Reading a minibinder interface on a Teladorsagia protein, edit by edit

The surface this binder covers is a patchwork of helix, strand and loop, with greasy side chains, exposed backbone and charged groups lying close together. It belongs to a polysaccharide biosynthesis domain-containing protein from Teladorsagia circumcincta, and the sequence used here may be just one domain of it. Nothing below has been made or tested: the structures and the effects on binding are all computed.

Target sequence: MNLLMCCDTRVLRLNKLQDVIHASFRNTFPDLDVHKVTEVELKHGGMKEKWHDFCESFKEVVEDYSLGTLMRIEACKGYSEENTVVVPKIIYLAVEIARNVEGINEKLKAEYSEDHRKNGAQL

Starting binder: NEKEKKIDELVKEMIEFAEKKVKDEEDLKFAKRQIKSIAKFLRKNAKKLSLEEAILKALLKVEKVEDLDFELFDILDKLHKIMWRYAKQ

Modelled complex:
């Protein structure tokens, strides 16, 4: 069963807003590594200003866009003291959406390639 | 009462951090308001939940920040680090 087919109604509503956020996120940060988002990716080298402008563009679009929200630093790890940081809600959404959408795309791509080679592969 | 005693210790540590490390007077007022809100939330939830569960709920609760001011998010992150230590006990 595909992850896309298991989405409930709450995820489907988030999917509509997710597409807008994801497109804007990647337009602003085409090469940002969403699998590990540290202080460097959030605050260094002009990133703070880019994030500020990105967040402000959603001020009237995302309700409570600036609420303090706990985000995981590394996508492959769970919530822990070492793997979390408090960010504005819109940053949390942008990063988690990219992790989800881009991870699903990689899984589907791998499954398609495996099916082609094995003529009926299971995962 | 064991949970209430630990909540009192956690709150005391957060206040001590804020008074020692937060230099801007308006940021310190923000920190103290957040600590008060966290304390109220923990005391309410600890009546039915373990202390660890109540703290984890508090960490996942969205927190009001009126301005997009990244220094305020840094303050919240430091308060969360303290809360994490008490969740691990």
């Amino acid at each position: 069963m595909n992850l896309l087919m298991c989405c409930d109604t709450r995820v489907l509503r988030l999917n509509k807003l997710q597409d807008v956020i994801h497109a804007s996120f990647r337009n602003t940060f085409p090469d940002l590594d969403v699998h590990k988002v540290t202080e460097v990716e959030l605050k260094h080298g002009g990133m703070k200003e880019k994030w500020h402008d990105f967040c402000e563009s959603f001020k009237e679009v995302v309700e409570d866009y600036s609420l303090g929200t706990l985000m995981r630093i590394e996508a492959c790890k769970g919530y822990s003291e070492e793997n979390t940081v408090v960010v504005p809600k819109i940053i949390y959404l942008a990063v988690e959406i990219a992790r989800n959408v881009e991870g699903i795309n990689e899984k589907l791509k791998a499954e398609y390639s495996e099916d082609h080679r094995k003529n009926g592969a299971q995962l | 009462n064991e949970k209430e005693k630990k909540i009192d210790e956690l709150v005391k540590e957060m206040i001590e951090f804020a008074e020692k490390k937060v230099k801007d007077e308006e940021d310190l007022k923000f920190a103290k308001r957040q600590i008060k809100s966290i304390a109220k939330f923990l005391r309410k939830n600890a009546k039915k939940l373990s202390l660890e569960e109540a703290i984890l709920k508090a960490l996942l609760k969205v927190e009001k920040v009126e301005d997009l001011d990244f220094e305020l998010f840094d303050i919240l992150d430091k308060l969360h680090k303290i809360m994490w230590r008490y969740a691990k006990q």

The 89-residue minibinder meets the target through its third helix, its fourth helix and the loop between them. A script chooses the edits, always in the binder. Each mutant is built from the current lead, initially the starting design, and compared with it.

The first mutant is p.Leu68Glu. This loop leucine nestles among the target's His52, Cys55, Glu56, Tyr65 and Pro88. Predicted affinity decreases sharply. The glutamate hydrogen-bonds to Tyr65 but sits beside the like-charged Glu56 and leaves the other three, while binder Phe70 loses target Trp51. Lost hydrophobic packing is the likely cost, perhaps compounded by repulsion.

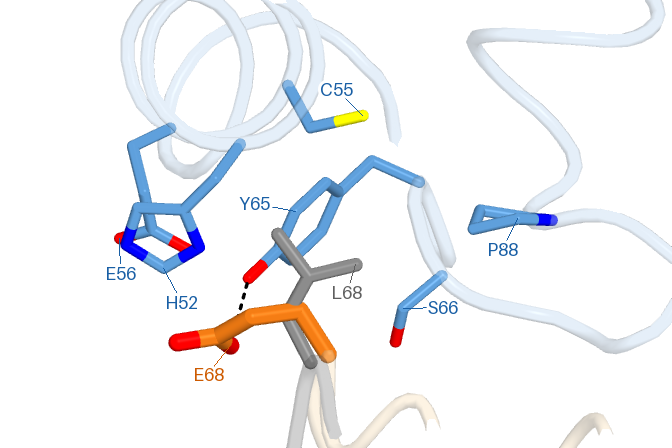
Binder edit p.Leu68Glu near target His52, Cys55, Glu56, Tyr65 and Pro88, with the old side chain gray, the new one orange and target residues blue. In every panel, a dashed line is a polar contact in that particular model; a bond that most other predictions lack is treated as absent in the text.

In the fourth helix, p.Asp77Glu lengthens an aspartate that lies against target Val85 and Val86 and hydrogen-bonds to the Val86 backbone. The result is a decrease in predicted affinity. Glutamate keeps the bond and the Val85 contact but no longer rests on Val86, suggesting that the shorter side chain fits more snugly.

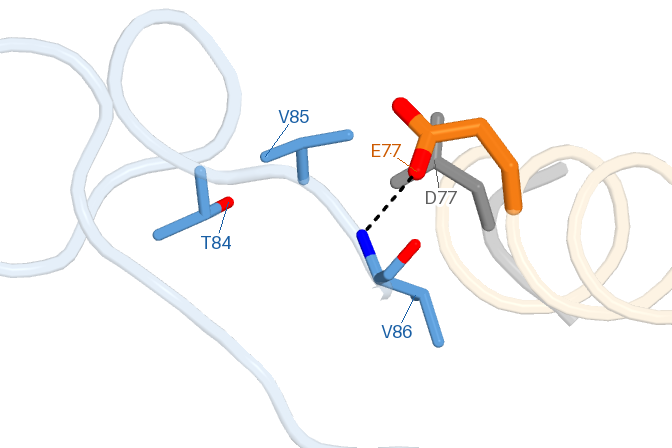
Binder edit p.Asp77Glu with target Thr84, Val85 and Val86.

The edit p.Phe70Tyr adds a hydroxyl to a ring that leans on target Lys48 and Trp51. Predicted affinity decreases by a wide margin. The tyrosine keeps Lys48 but trades Trp51 for His52. The hydroxyl may be hard to accommodate here, pulling the ring from its aromatic partner.

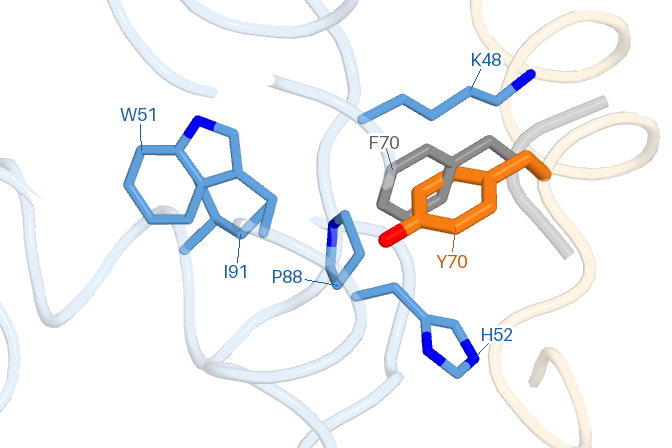
Binder edit p.Phe70Tyr with target Lys48, Trp51 and His52.

Back in the loop, p.Val65Leu enlarges a residue whose backbone hydrogen-bonds to target Ser66. For this mutant, predicted affinity decreases. The bond survives, so the contacts do not explain the loss.

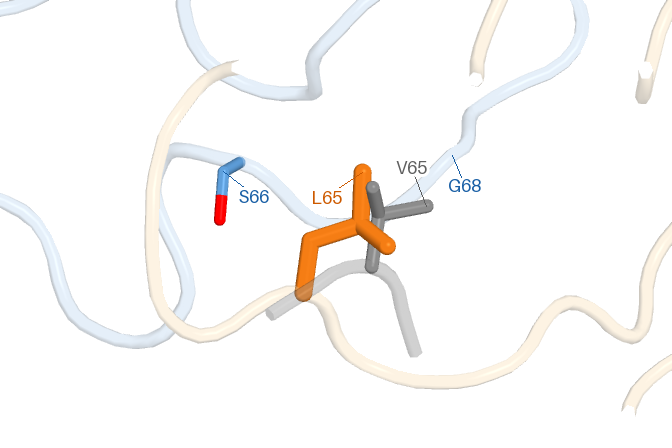
Binder edit p.Val65Leu with target Ser66 and Gly68.

With p.Lys81Leu, a hydrophobic side chain replaces a fourth-helix lysine that hydrogen-bonds to the backbone of target Glu81 and Thr84. Predicted affinity decreases. Leucine touches Glu81 but has no amine to offer backbone carbonyls, which probably accounts for the drop.

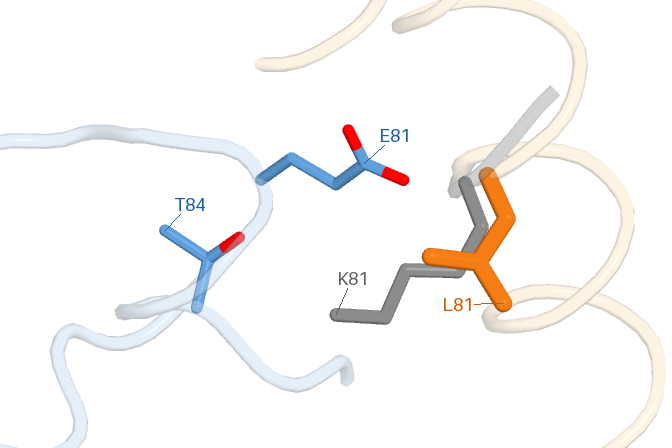
Binder edit p.Lys81Leu with target Glu81 and Thr84.

In the third helix, p.Leu60Met changes a leucine resting against target Tyr79. Predicted affinity increases, and this mutant becomes the current lead, so Met60 is carried forward. Methionine has the same partner. Its flexible, sulfur-bearing chain may settle better against the ring, though the contacts alone show no cause.

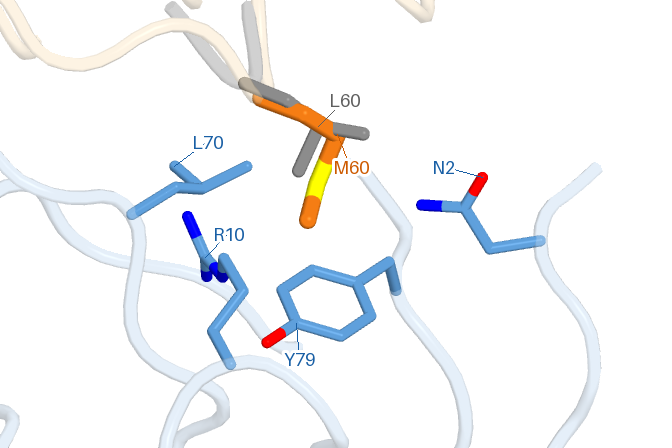
Binder edit p.Leu60Met with target Leu70 and Tyr79.

Next, p.His80Ser shrinks a fourth-helix histidine that lies on target Val86. Predicted affinity is essentially unchanged, and the current lead keeps histidine. Serine only grazes the valine, so this contact seems to contribute little.

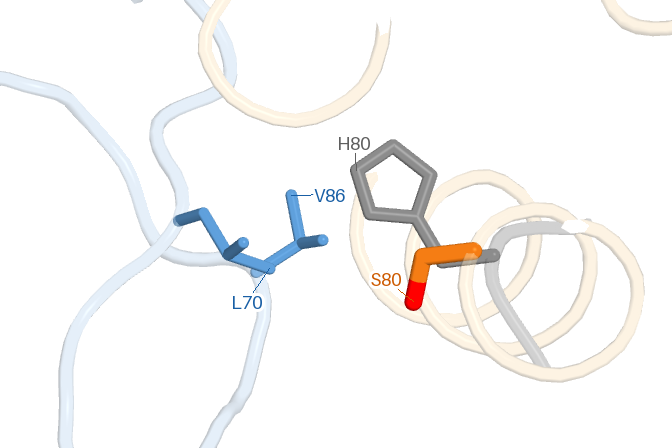
Binder edit p.His80Ser with target Leu70 and Val86.

The edit p.Lys81Glu reverses the charge of the binder lysine, which in the current lead touches target Glu81 and bonds to its backbone. A large decrease in predicted affinity follows. The new glutamate hardly reaches that residue. Like leucine, it cannot donate the hydrogen bond, and its negative charge is probably unwelcome beside an acidic loop.

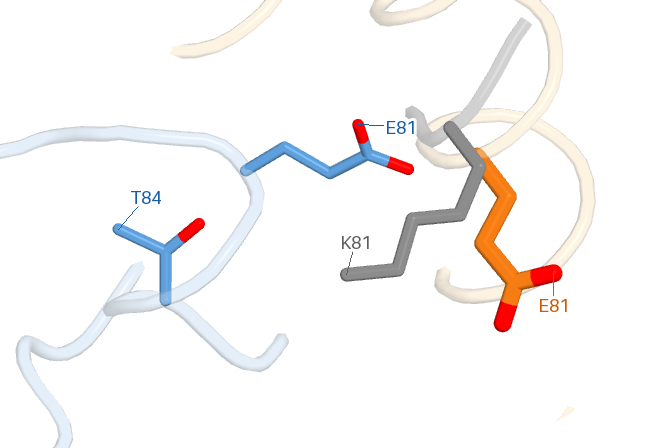
Binder edit p.Lys81Glu with target Glu81 and Thr84.

In p.Leu59Val, the residue trimmed is a third-helix leucine that just brushes target Leu70. Predicted affinity holds about level, and the edit is not kept. Valine makes the same faint contact, as might be expected at the fringe of an interface.

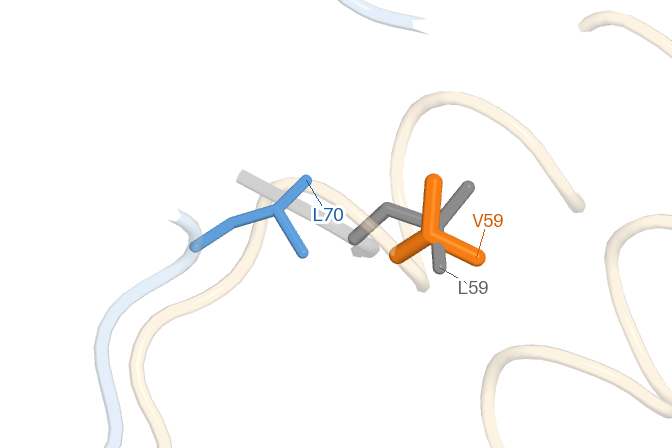
Binder edit p.Leu59Val with target Leu70.

The mutant p.Leu68Gln puts a neutral, polar side chain in place of the leucine seated among target His52, Cys55, Glu56, Tyr65 and Pro88. Predicted affinity decreases steeply. Glutamine hydrogen-bonds to Glu56 and touches Tyr65, and binder Lys64 comes against target Leu67, but His52, Cys55 and Pro88 are abandoned. Repulsion alone therefore seems unlikely to explain the earlier glutamate result.

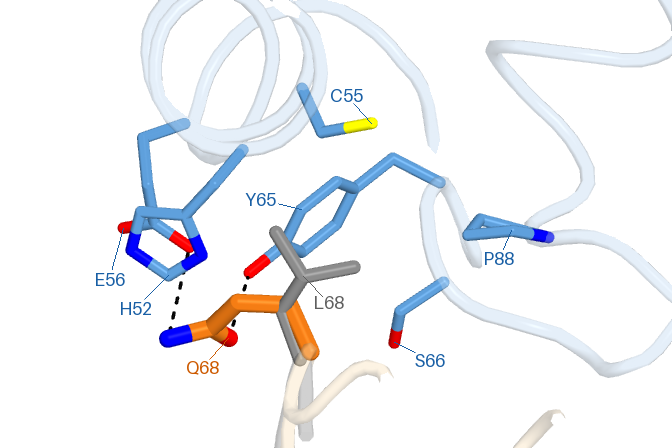
Binder edit p.Leu68Gln with target His52, Cys55, Glu56, Tyr65 and Pro88.

Early in the fourth helix, p.Asp74Gln replaces an aspartate that forms a salt bridge with target Lys43. Here predicted affinity decreases. Glutamine still touches the lysine but carries no charge, implying that the ion pair matters more than simple contact.

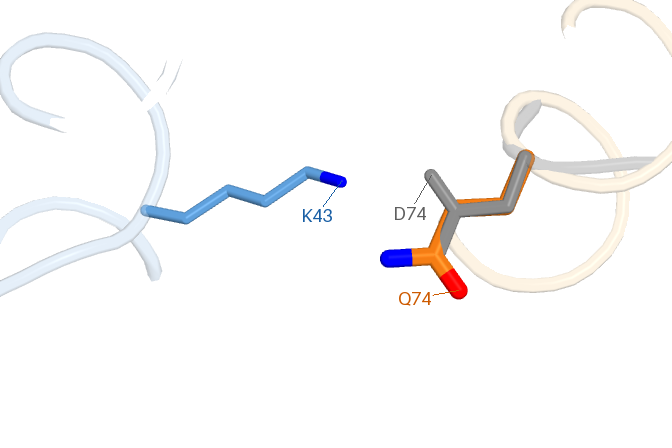
Binder edit p.Asp74Gln with target Lys43.

With p.Asp77Tyr, a bulky ring replaces the aspartate that sits on target Val85 and Val86 and bonds to the latter's backbone. The decrease in predicted affinity is large. Tyrosine retains only Val85. Binder Phe73 also loses target Ser66, and binder Lys81 swaps its backbone bond to target Glu81 for a salt bridge. As with glutamate, extra size appears to spoil a close fit, this time disturbing the neighbors too.

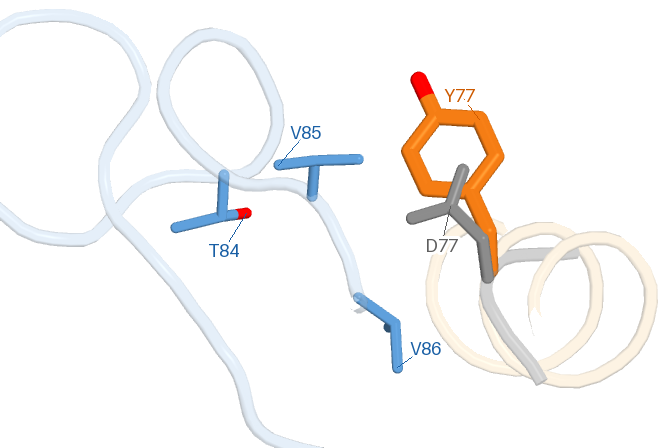
Binder edit p.Asp77Tyr with target Thr84, Val85 and Val86.

Near the binder's C-terminus, p.Lys88Asn changes a lysine that forms salt bridges with target Glu81 and Glu82. There is no real shift in predicted affinity, and lysine stays. Asparagine hydrogen-bonds to Glu81 instead. Ion pairs at a helix end may be too mobile and exposed to water to add much.

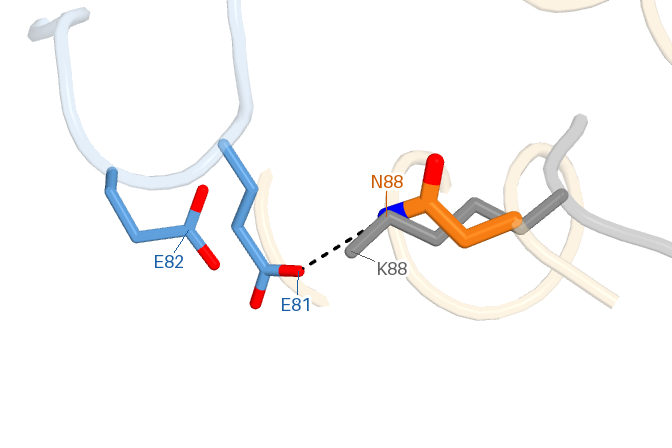
Binder edit p.Lys88Asn with target Glu81 and Glu82.

The edit p.Lys81Ile puts a branched hydrophobe where the binder's lysine touches target Glu81 and bonds to its backbone. Predicted affinity decreases greatly. Isoleucine scarcely meets Glu81, although binder Lys64 gains contact with target Leu67. All three substitutes remove the amine, which points to that group as the important feature.

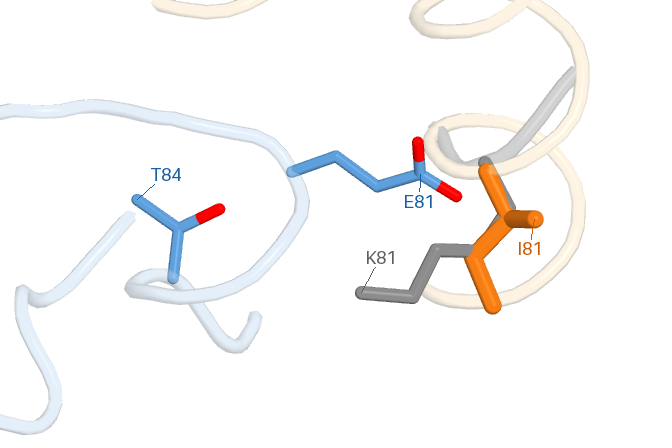
Binder edit p.Lys81Ile with target Glu81 and Thr84.

In the loop, p.Glu63Val alters a residue joined to target Gly68 by a hydrogen bond between their backbones. Predicted affinity stays much the same, and the current lead retains glutamate. Valine makes the same bond, presumably because it needs only main-chain atoms.

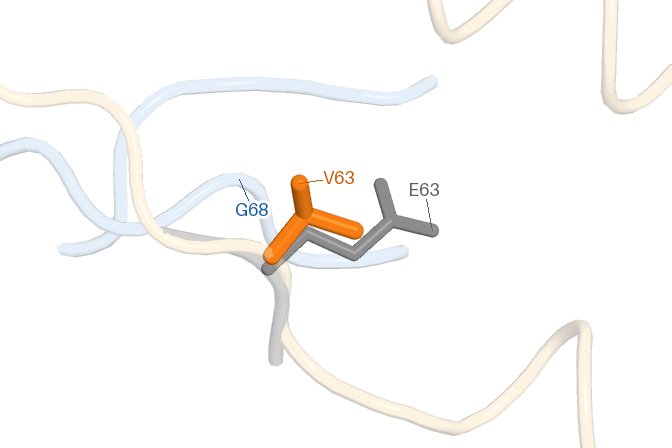
Binder edit p.Glu63Val with target Gly68.

The mutant p.Phe73Tyr adds a hydroxyl to a fourth-helix ring lying across target Ser66, Gly68, Val87 and Pro88. Predicted affinity increases, making this the current lead, with Tyr73 alongside Met60. Tyrosine keeps all those contacts and adds a hydrogen bond to the Ser66 backbone. Unlike at binder position 70, the hydroxyl seems to find a partner without displacing the ring.

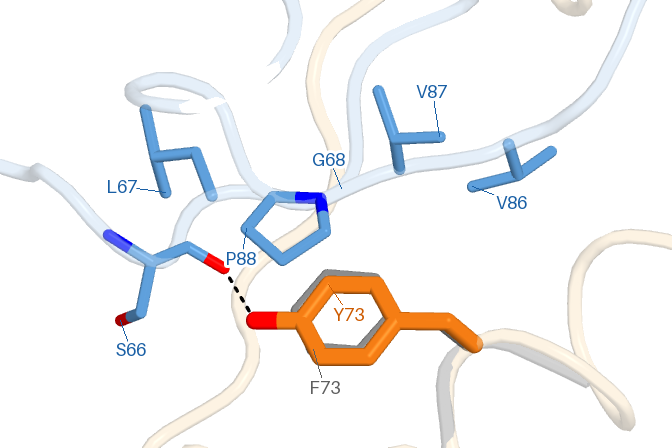
Binder edit p.Phe73Tyr with target Ser66, Gly68, Val87 and Pro88.

Farther along that helix, p.Trp84Phe reduces a tryptophan spanning target Tyr79, Ser80 and Glu81. With this edit, predicted affinity decreases. Phenylalanine misses Tyr79, and binder Lys88 stops nestling against target Glu81, though binder Leu68 picks up target Ser66. The smaller ring probably covers too little of this loop.

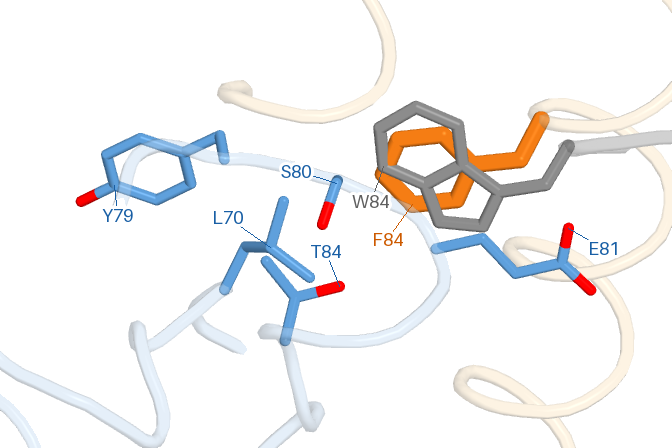
Binder edit p.Trp84Phe with target Tyr79, Ser80 and Glu81.

The edit p.Leu68Arg brings a positive charge to the leucine's place among target His52, Cys55, Glu56, Tyr65 and Pro88. Predicted affinity decreases heavily. Arginine forms a salt bridge with Glu56, hydrogen-bonds to Tyr65 and touches Ser66, but gives up His52, Cys55 and Pro88. Binder Val65 also loses its bond to target Ser66, and binder Phe70 its contact with target Trp51. Acidic, neutral and basic replacements all vacate the same spot, suggesting that polar bonds cannot make up for leucine's packing.

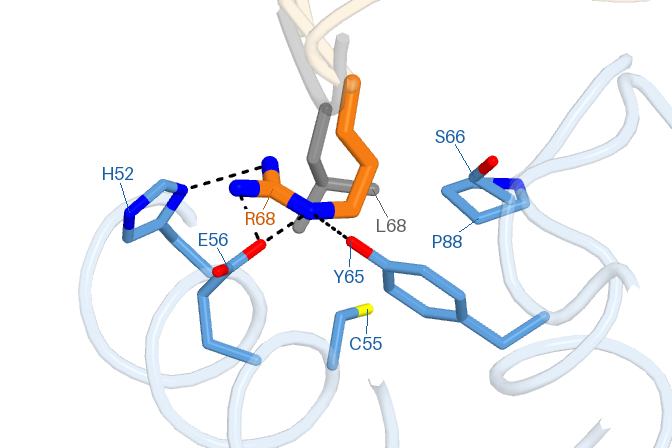
Binder edit p.Leu68Arg with target His52, Cys55, Glu56, Tyr65 and Pro88.

The best design overall carries p.Leu60Met and p.Phe73Tyr. Its interface is modelled with confidence, and its predicted affinity shows a large increase over the start.

Final binder: NEKEKKIDELVKEMIEFAEKKVKDEEDLKFAKRQIKSIAKFLRKNAKKLSLEEAILKALMKVEKVEDLDFELYDILDKLHKIMWRYAKQ

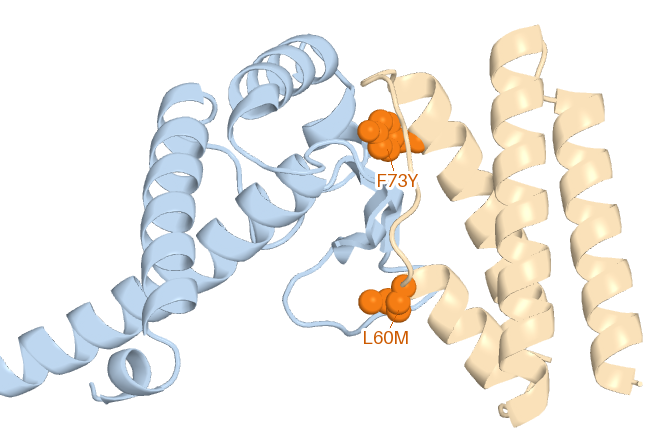
The whole final complex, with the target pale blue, the binder pale orange and the side chains that differ from the start as orange spheres.

The predictions favor a binder anchored by well-fitted hydrophobic and aromatic side chains. These are Leu68 against the target's His52, Cys55 and Pro88, Phe70 against target Trp51, and Met60 and Trp84 against target Tyr79. They also favor precisely placed polar groups: the binder's Tyr73 hydroxyl, short Asp77 and Lys81 amine all bond to target backbone, while its Asp74 pairs with target Lys43. Valine is preferred to leucine at binder position 65, for reasons that remain unclear.

Binder positions 59, 63, 80 and 88 tolerate the one substitution tried at each. The changes the predictions argue against are a polar side chain at 68, a hydroxyl on the ring at 70, loss of charge at 74, extra bulk at 77, removal of the amine at 81 and a smaller ring at 84.